# Designing an antibody Fv against a DUF4250 domain-containing protein

The target is a DUF4250 domain-containing protein from Bacteroidales bacterium.

Target sequence: MKTKDDAYAAFERLMNEKEIFRDETLSFEDICAEAGADPEELEKRLIAELGYRGEELVSAYRRIEKVP

Starting Fv, numbered sequentially along each chain: VH: EVKLVESGGGLVQPGGSLKLSCAASGITFSSYDMSWVRQTPEKRLEWVAYINSDSSKIYYPDTVKGRFTISRDNAKNSLYLQMSSLRSEDTAMYYCARMAKNKYFGSGMLVWGAGTTVTVSS VL: DIQMTQSPSSLSASLGGKVTITCKASQDISNYLAWYQHKPGKGPRLLIQYTSILRPDIPSRFTGSGSGRDYSFSISNLEPEDIAIYYCLQYNSLYTFGGGTQLEIK

All structures and changes in binding described here are computed, and none has been checked by experiment.

## 1. VH N102→L and F105→K

In CDR-H3, VH N102 hydrogen-bonds to target Y61, while VH F105 lies against target Y52, L57, A60, Y61 and I64. What happens with leucine and lysine in their places?

Prediction: The variant ranks lower than the starting design, and its pose is uncertain. Losing a hydrogen-bonding group or putting a charge on a hydrophobic patch could each be responsible.

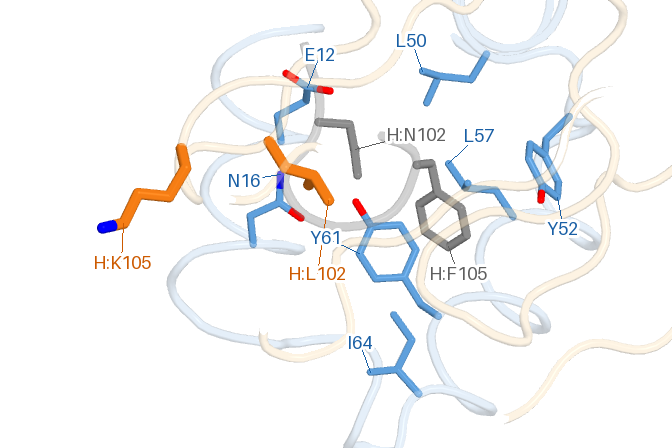
VH N102→L and F105→K overlaid on the earlier pose near target Y52, L57, Y61 and I64, with old side chains gray, new ones orange and target residues blue. The close-ups each come from a single predicted structure, whose polar contacts are dashed; the description keeps to bonds found in a majority of the models.

## 2. VH F105→G

What if VH F105, which covers the target patch from Y52 to I64, loses its side chain altogether?

Prediction: The variant scores below the starting design, with no reliable placement on the target. Glycine probably leaves the patch uncovered and may also loosen the loop.

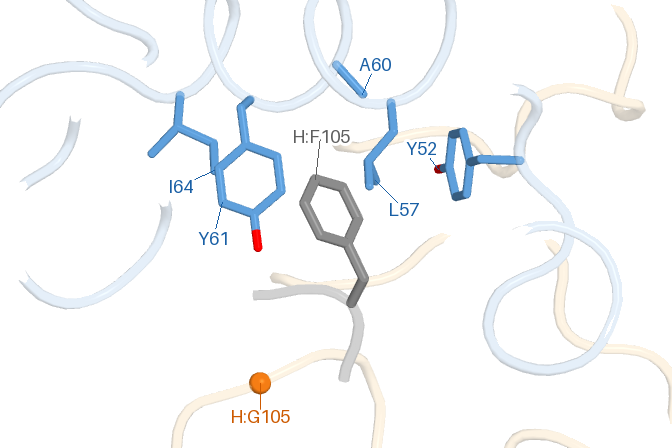
VH F105→G overlaid on the earlier pose, with target Y52, L57, A60, Y61 and I64.

## 3. VH Y32→G

VH Y32, in CDR-H1, rests against target E49 and hydrogen-bonds to it. How does glycine fare here?

Prediction: It ranks far higher and becomes the current lead. VH G32 makes no lasting contact, and VH R98 loses its hydrogen bond to the target E49 backbone. However, VH V2 now meets target A48, and VH I27 meets A48 and E49. Removing the ring may let these hydrophobic neighbors settle against the helix.

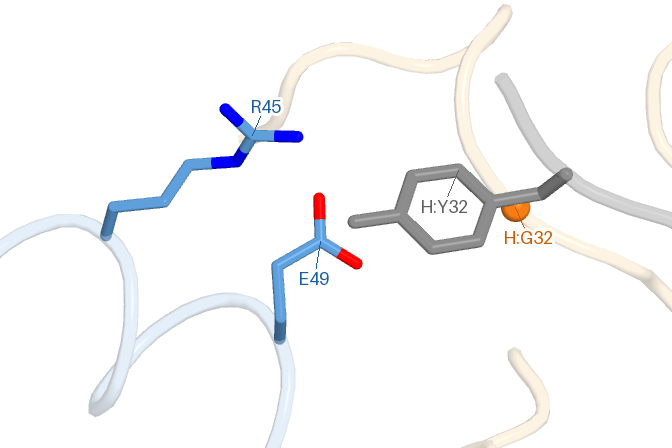
VH Y32→G with target R45 and E49.

## 4. VH F105→L

With VH G32 in place, VH F105 still spans target Y52, L57, A60, Y61 and I64. What does leucine do there?

Prediction: The mutation is predicted to stabilize the complex and joins the current lead. VH L105 contacts only target Y52 and I64, so broader coverage does not explain the gain. Given the glycine result, the site seems to need a hydrophobic side chain, with leucine perhaps fitting more easily than a rigid ring.

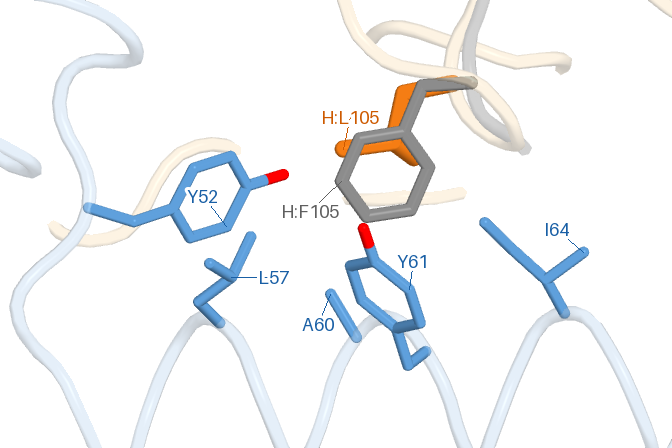
VH F105→L with target Y52, L57, A60, Y61 and I64.

## 5. VL Q49→A

The framework residue VL Q49 lies against target Y52 and hydrogen-bonds to it. Can alanine take its place?

Prediction: The variant is less likely to bind, by the model. Alanine only grazes target Y52, and although VH L105 gains target A60, VH V2 and I27 lose target A48. Glutamine's reach and polar tip probably help position the Fv.

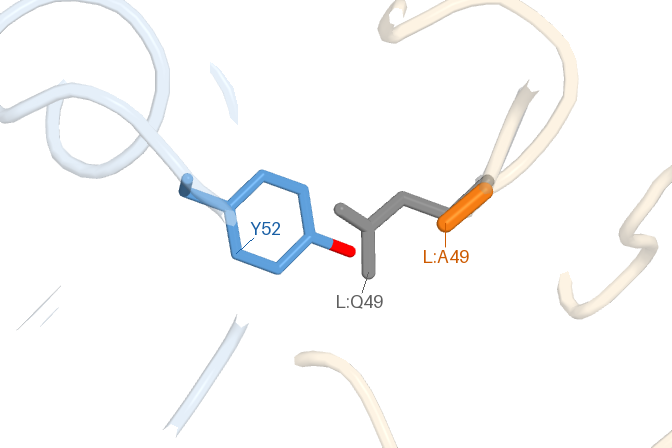
VL Q49→A beside target Y52, with the earlier binder overlaid on the new pose.

## 6. VH L110→I

VH L110, in CDR-H3, sits against target L50. What comes of swapping it for its isomer?

Prediction: The variant ranks lower than the current lead. Isoleucine still meets target L50, but VL R55 loses its contact with target Y52 and its hydrogen bond to the target G51 backbone. Branching closer to the main chain may disturb how VH and VL meet the target together.

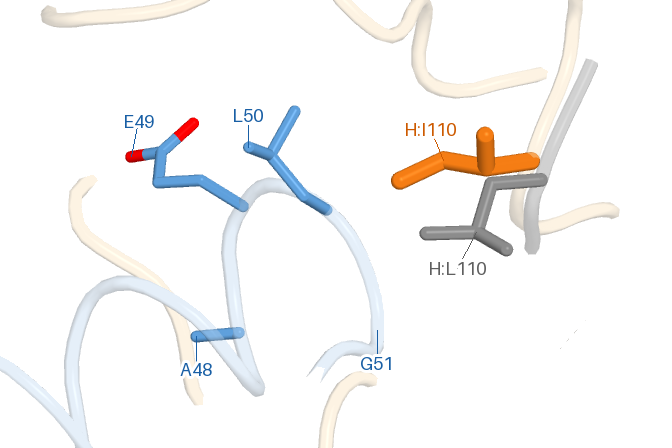
VH L110→I with target A48, E49, L50 and G51.

## 7. VH A100→S and VL R55→I

VH A100 only brushes target E49 and L50. VL R55, in CDR-L2, hydrogen-bonds to the backbone of target L50 and G51 and leans on G51 and Y52. What follows from serine and isoleucine at these positions?

Prediction: The pair scores above the current lead and is carried forward. The pose shifts, with VH S100 against target L50 and VL I55 against target G51. VH K103 gains target P68, and VH Y104 gains E19 and P68. Meanwhile VH V2 and I27 lose target A48, and VH S31 loses a hydrogen bond to target E49. The wider reach of CDR-H3 may explain the gain, but neither mutation can be credited alone.

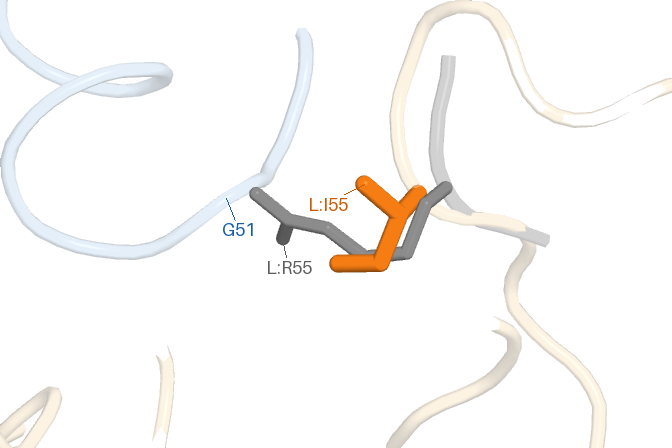
VL R55→I beside target G51, with the earlier binder overlaid on the new pose.

## 8. VL S52→T and P56→L

In CDR-L2, VL S52 hydrogen-bonds to target R63, and VL P56 nestles against target I47, G51 and R53. How do the larger threonine and leucine compare?

Prediction: The variant scores below the current lead. VL T52 has no stable contact, while VL L56 keeps target I47 and R53 and forms a backbone hydrogen bond with G51. VH V2 and I27 return to target A48, but VH K103 loses target P68 and VH Y104 loses E19 and I64. Those CDR-H3 contacts may be worth more than the ones regained.

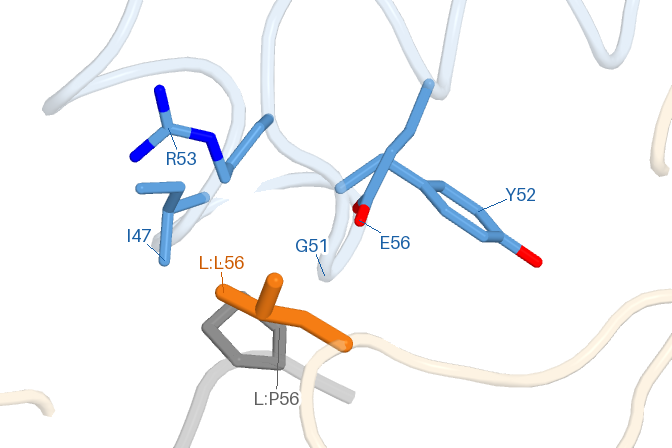
VL P56→L with target I47, G51, Y52, R53 and E56.

## 9. VH N102→L

VH N102 both touches and hydrogen-bonds to target Y61. What does leucine do as the only mutation?

Prediction: The variant ranks far lower, and no dependable pose emerges. Leucine is close to asparagine in size but its side chain cannot hydrogen-bond, which suggests that the polar link to target Y61 matters.

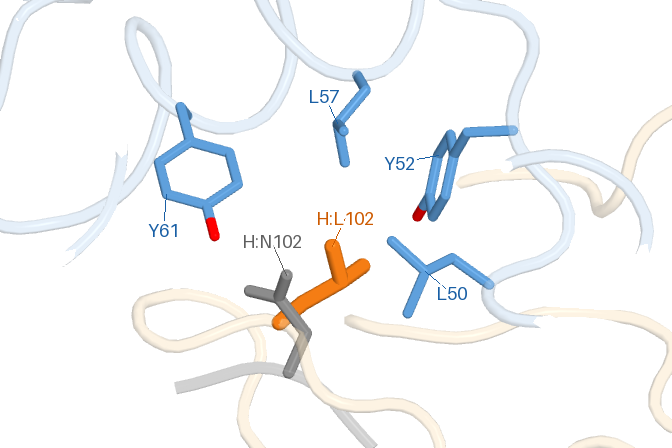
VH N102→L with target L50, Y52, L57 and Y61.

## 10. VH N102→R and Y104→I

VH N102 bonds to target Y61. Nearby, VH Y104 contacts target N16, E19, F21, Y61, I64 and P68, and hydrogen-bonds to E19. What about arginine and isoleucine here?

Prediction: Together they are predicted to destabilize the complex greatly, leaving its arrangement uncertain. Arginine may be too long for asparagine's role, and isoleucine lacks tyrosine's ring and hydroxyl. Their effects cannot be separated.

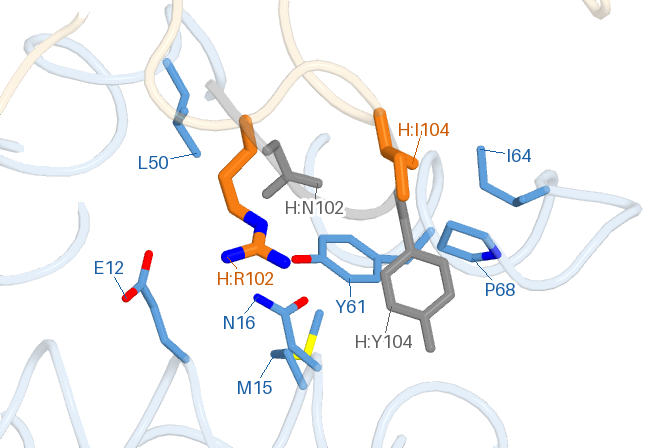
VH N102→R and Y104→I overlaid on the earlier pose near target N16, Y61, I64 and P68.

## 11. VL L54→I

VL L54, in CDR-L2, has only a faint contact with target E56. Does isoleucine make a difference?

Prediction: The variant ranks about level with the current lead and is not kept. Isoleucine skims target R53 and E56, and VH S100 gains a hydrogen bond to the target L50 backbone. The position is probably too peripheral for this swap to matter.

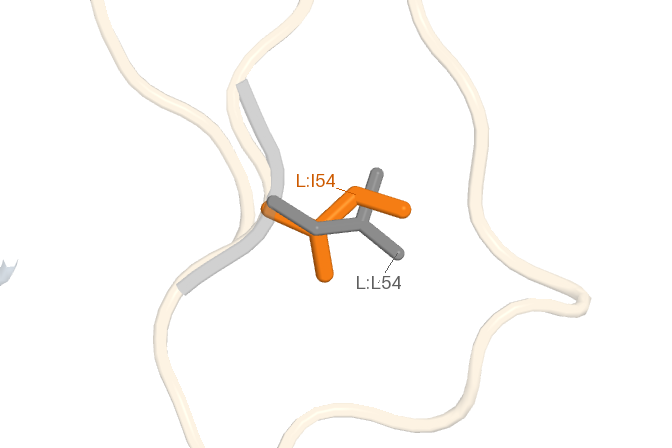
VL L54→I, with no target residue near enough to be drawn.

## 12. VL Q49→W

In the current lead, VL Q49 hydrogen-bonds to the backbone of target L50 and G51 and lies against Y52. How does tryptophan fare?

Prediction: It scores far below the current lead. VL W49 touches and hydrogen-bonds to target Y52, but the backbone bonds disappear. VL I53 gains target R63 and VL P56 gains Y52, while VH K103 and Y104 lose target P68 and VH Y104 also loses E19. The bulky ring probably displaces the Fv. Taken with alanine, this points to a need for glutamine's size and polarity.

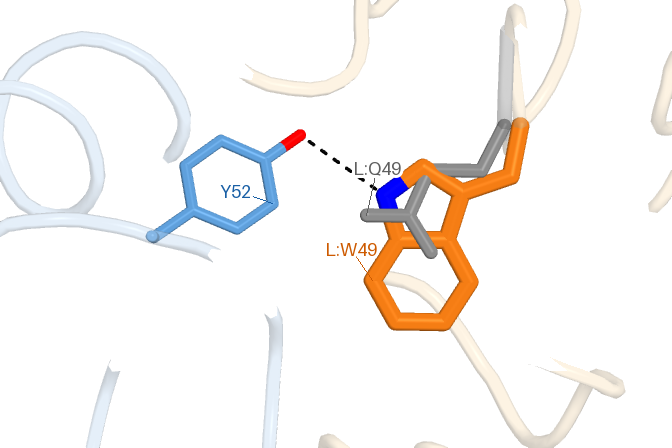
VL Q49→W beside target Y52, with the earlier binder overlaid on the new pose.

## 13. VL Y32→L and I53→V

VL Y32, in CDR-L1, just reaches target I64, and VL I53 rests on target Y52 and E56. What happens when both become smaller?

Prediction: The variant scores about the same, so the current lead stays. VL L32 makes no lasting contact, while VL V53 retains both partners. VL Y50 moves from target I64 to A60, and VL P56 loses target G51. Valine seems sufficient, and the tyrosine probably contributed little.

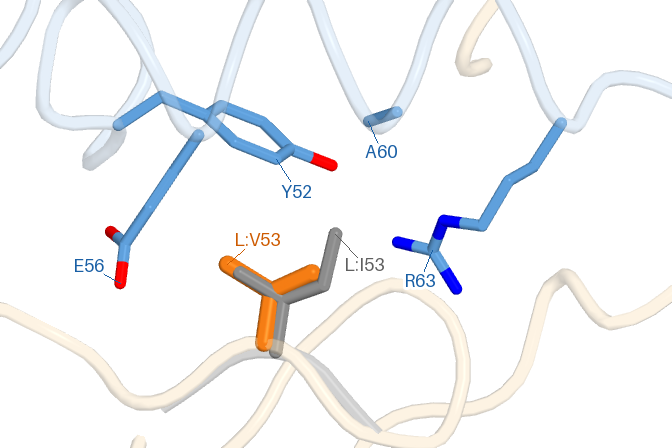
VL I53→V with target Y52, E56, A60 and R63.

## 14. VH I27→D and Y104→P

VH I27 now has no persistent target contact, while VH Y104 hydrogen-bonds to target E19 and touches N16, E19, F21, Y61, I64 and P68. What do aspartate and proline bring?

Prediction: By the model, the variant is far less likely to bind. VH D27 stays clear of the target, and VH P104 keeps only target Y61 and I64. VH K103 also loses target N16 and P68. The lost contacts point toward proline, though the aspartate's share is unknown.

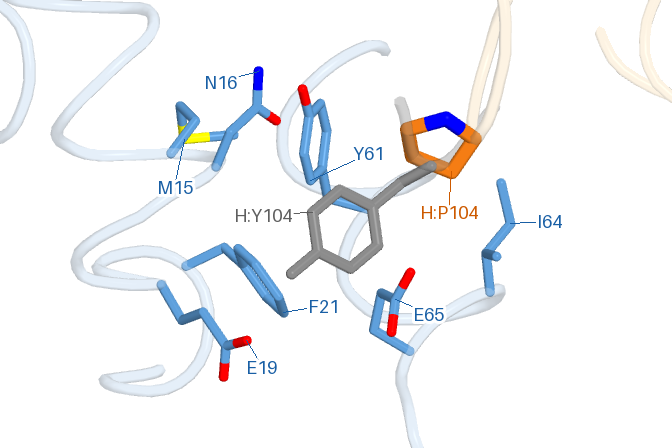
VH Y104→P with target N16, E19, F21, Y61 and I64.

## 15. VH Y104→N and L105→F

VH Y104 stretches from target N16 and E19 to P68, and VH L105 now contacts target Y52, A60, Y61 and I64. What if the first becomes asparagine and the second returns to phenylalanine?

Prediction: The variant ranks far lower, without a trustworthy pose. Asparagine probably cannot cover tyrosine's broad surface, and phenylalanine already ranked below leucine in an earlier background, so both may contribute.

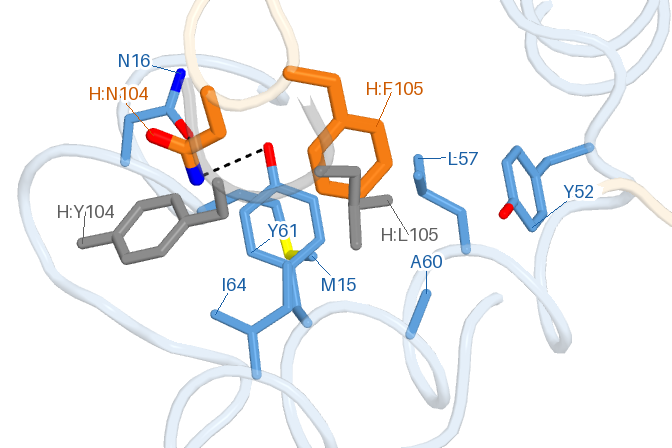
VH Y104→N and L105→F with target N16, Y52, A60, Y61 and I64.

## 16. VH K101→F

VH K101, in CDR-H3, makes only glancing contact with target E49 and L50. How does an aromatic ring do here?

Prediction: The variant scores far below the current lead, and its placement is uncertain. Lysine's sparse contacts do not explain this. The ring may distort the loop, or the charge near target E49 may matter.

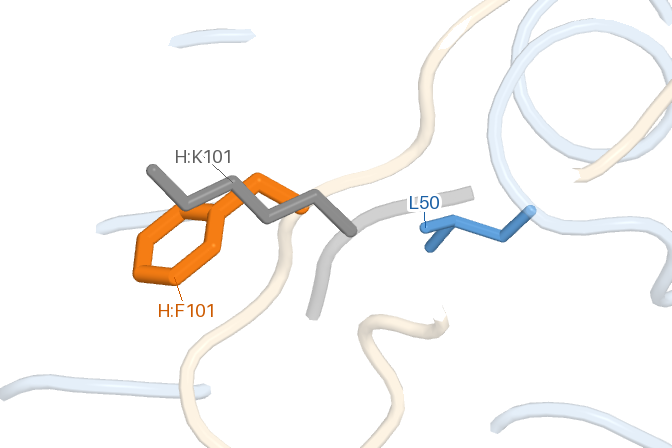
VH K101→F beside target L50.

## What this target wants from a binder

The best design is variant 7, carrying VH Y32→G, A100→S and F105→L with VL R55→I. It ranks far above the start, and its predicted interface is moderately confident.

Final Fv: VH: EVKLVESGGGLVQPGGSLKLSCAASGITFSSGDMSWVRQTPEKRLEWVAYINSDSSKIYYPDTVKGRFTISRDNAKNSLYLQMSSLRSEDTAMYYCARMSKNKYLGSGMLVWGAGTTVTVSS VL: DIQMTQSPSSLSASLGGKVTITCKASQDISNYLAWYQHKPGKGPRLLIQYTSILIPDIPSRFTGSGSGRDYSFSISNLEPEDIAIYYCLQYNSLYTFGGGTQLEIK

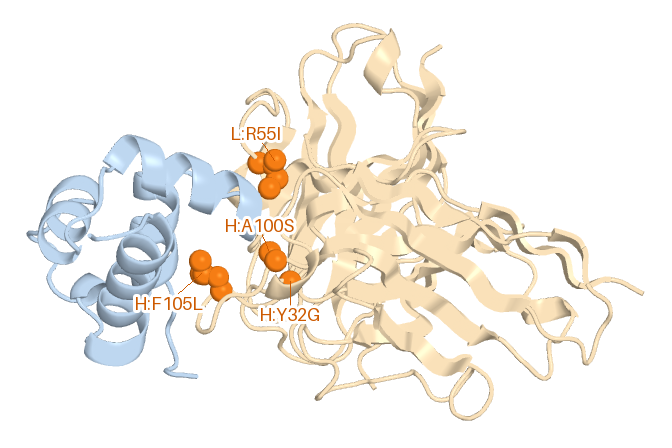
The whole final complex, with the target pale blue, the binder pale orange and side chains that differ from the start as orange spheres.

The predictions favor an interface carried by CDR-H3. They favor a compact hydrophobic leucine at VH 105 over target Y52, A60, Y61 and I64, and asparagine at VH 102 to hydrogen-bond to target Y61. Tyrosine at VH 104 appears to supply broad coverage and a bond to target E19, although it was never changed alone.

Around target E49 to Y52, the model prefers glutamine at VL 49 for its hydrogen bonds, leucine at VH 110, and glycine over tyrosine at VH 32. VH S100 and VL I55 are favored as a pair, and VH R98 forms a modelled salt bridge with target E49. Conservative swaps at VL 53 and 54 appear tolerated.

The predictions argue against stripping the side chain from VH 105, making VH 102 nonpolar, putting phenylalanine at VH 101, greatly shrinking or enlarging VL 49, and making changes that pull CDR-H3 away from target E19 and P68.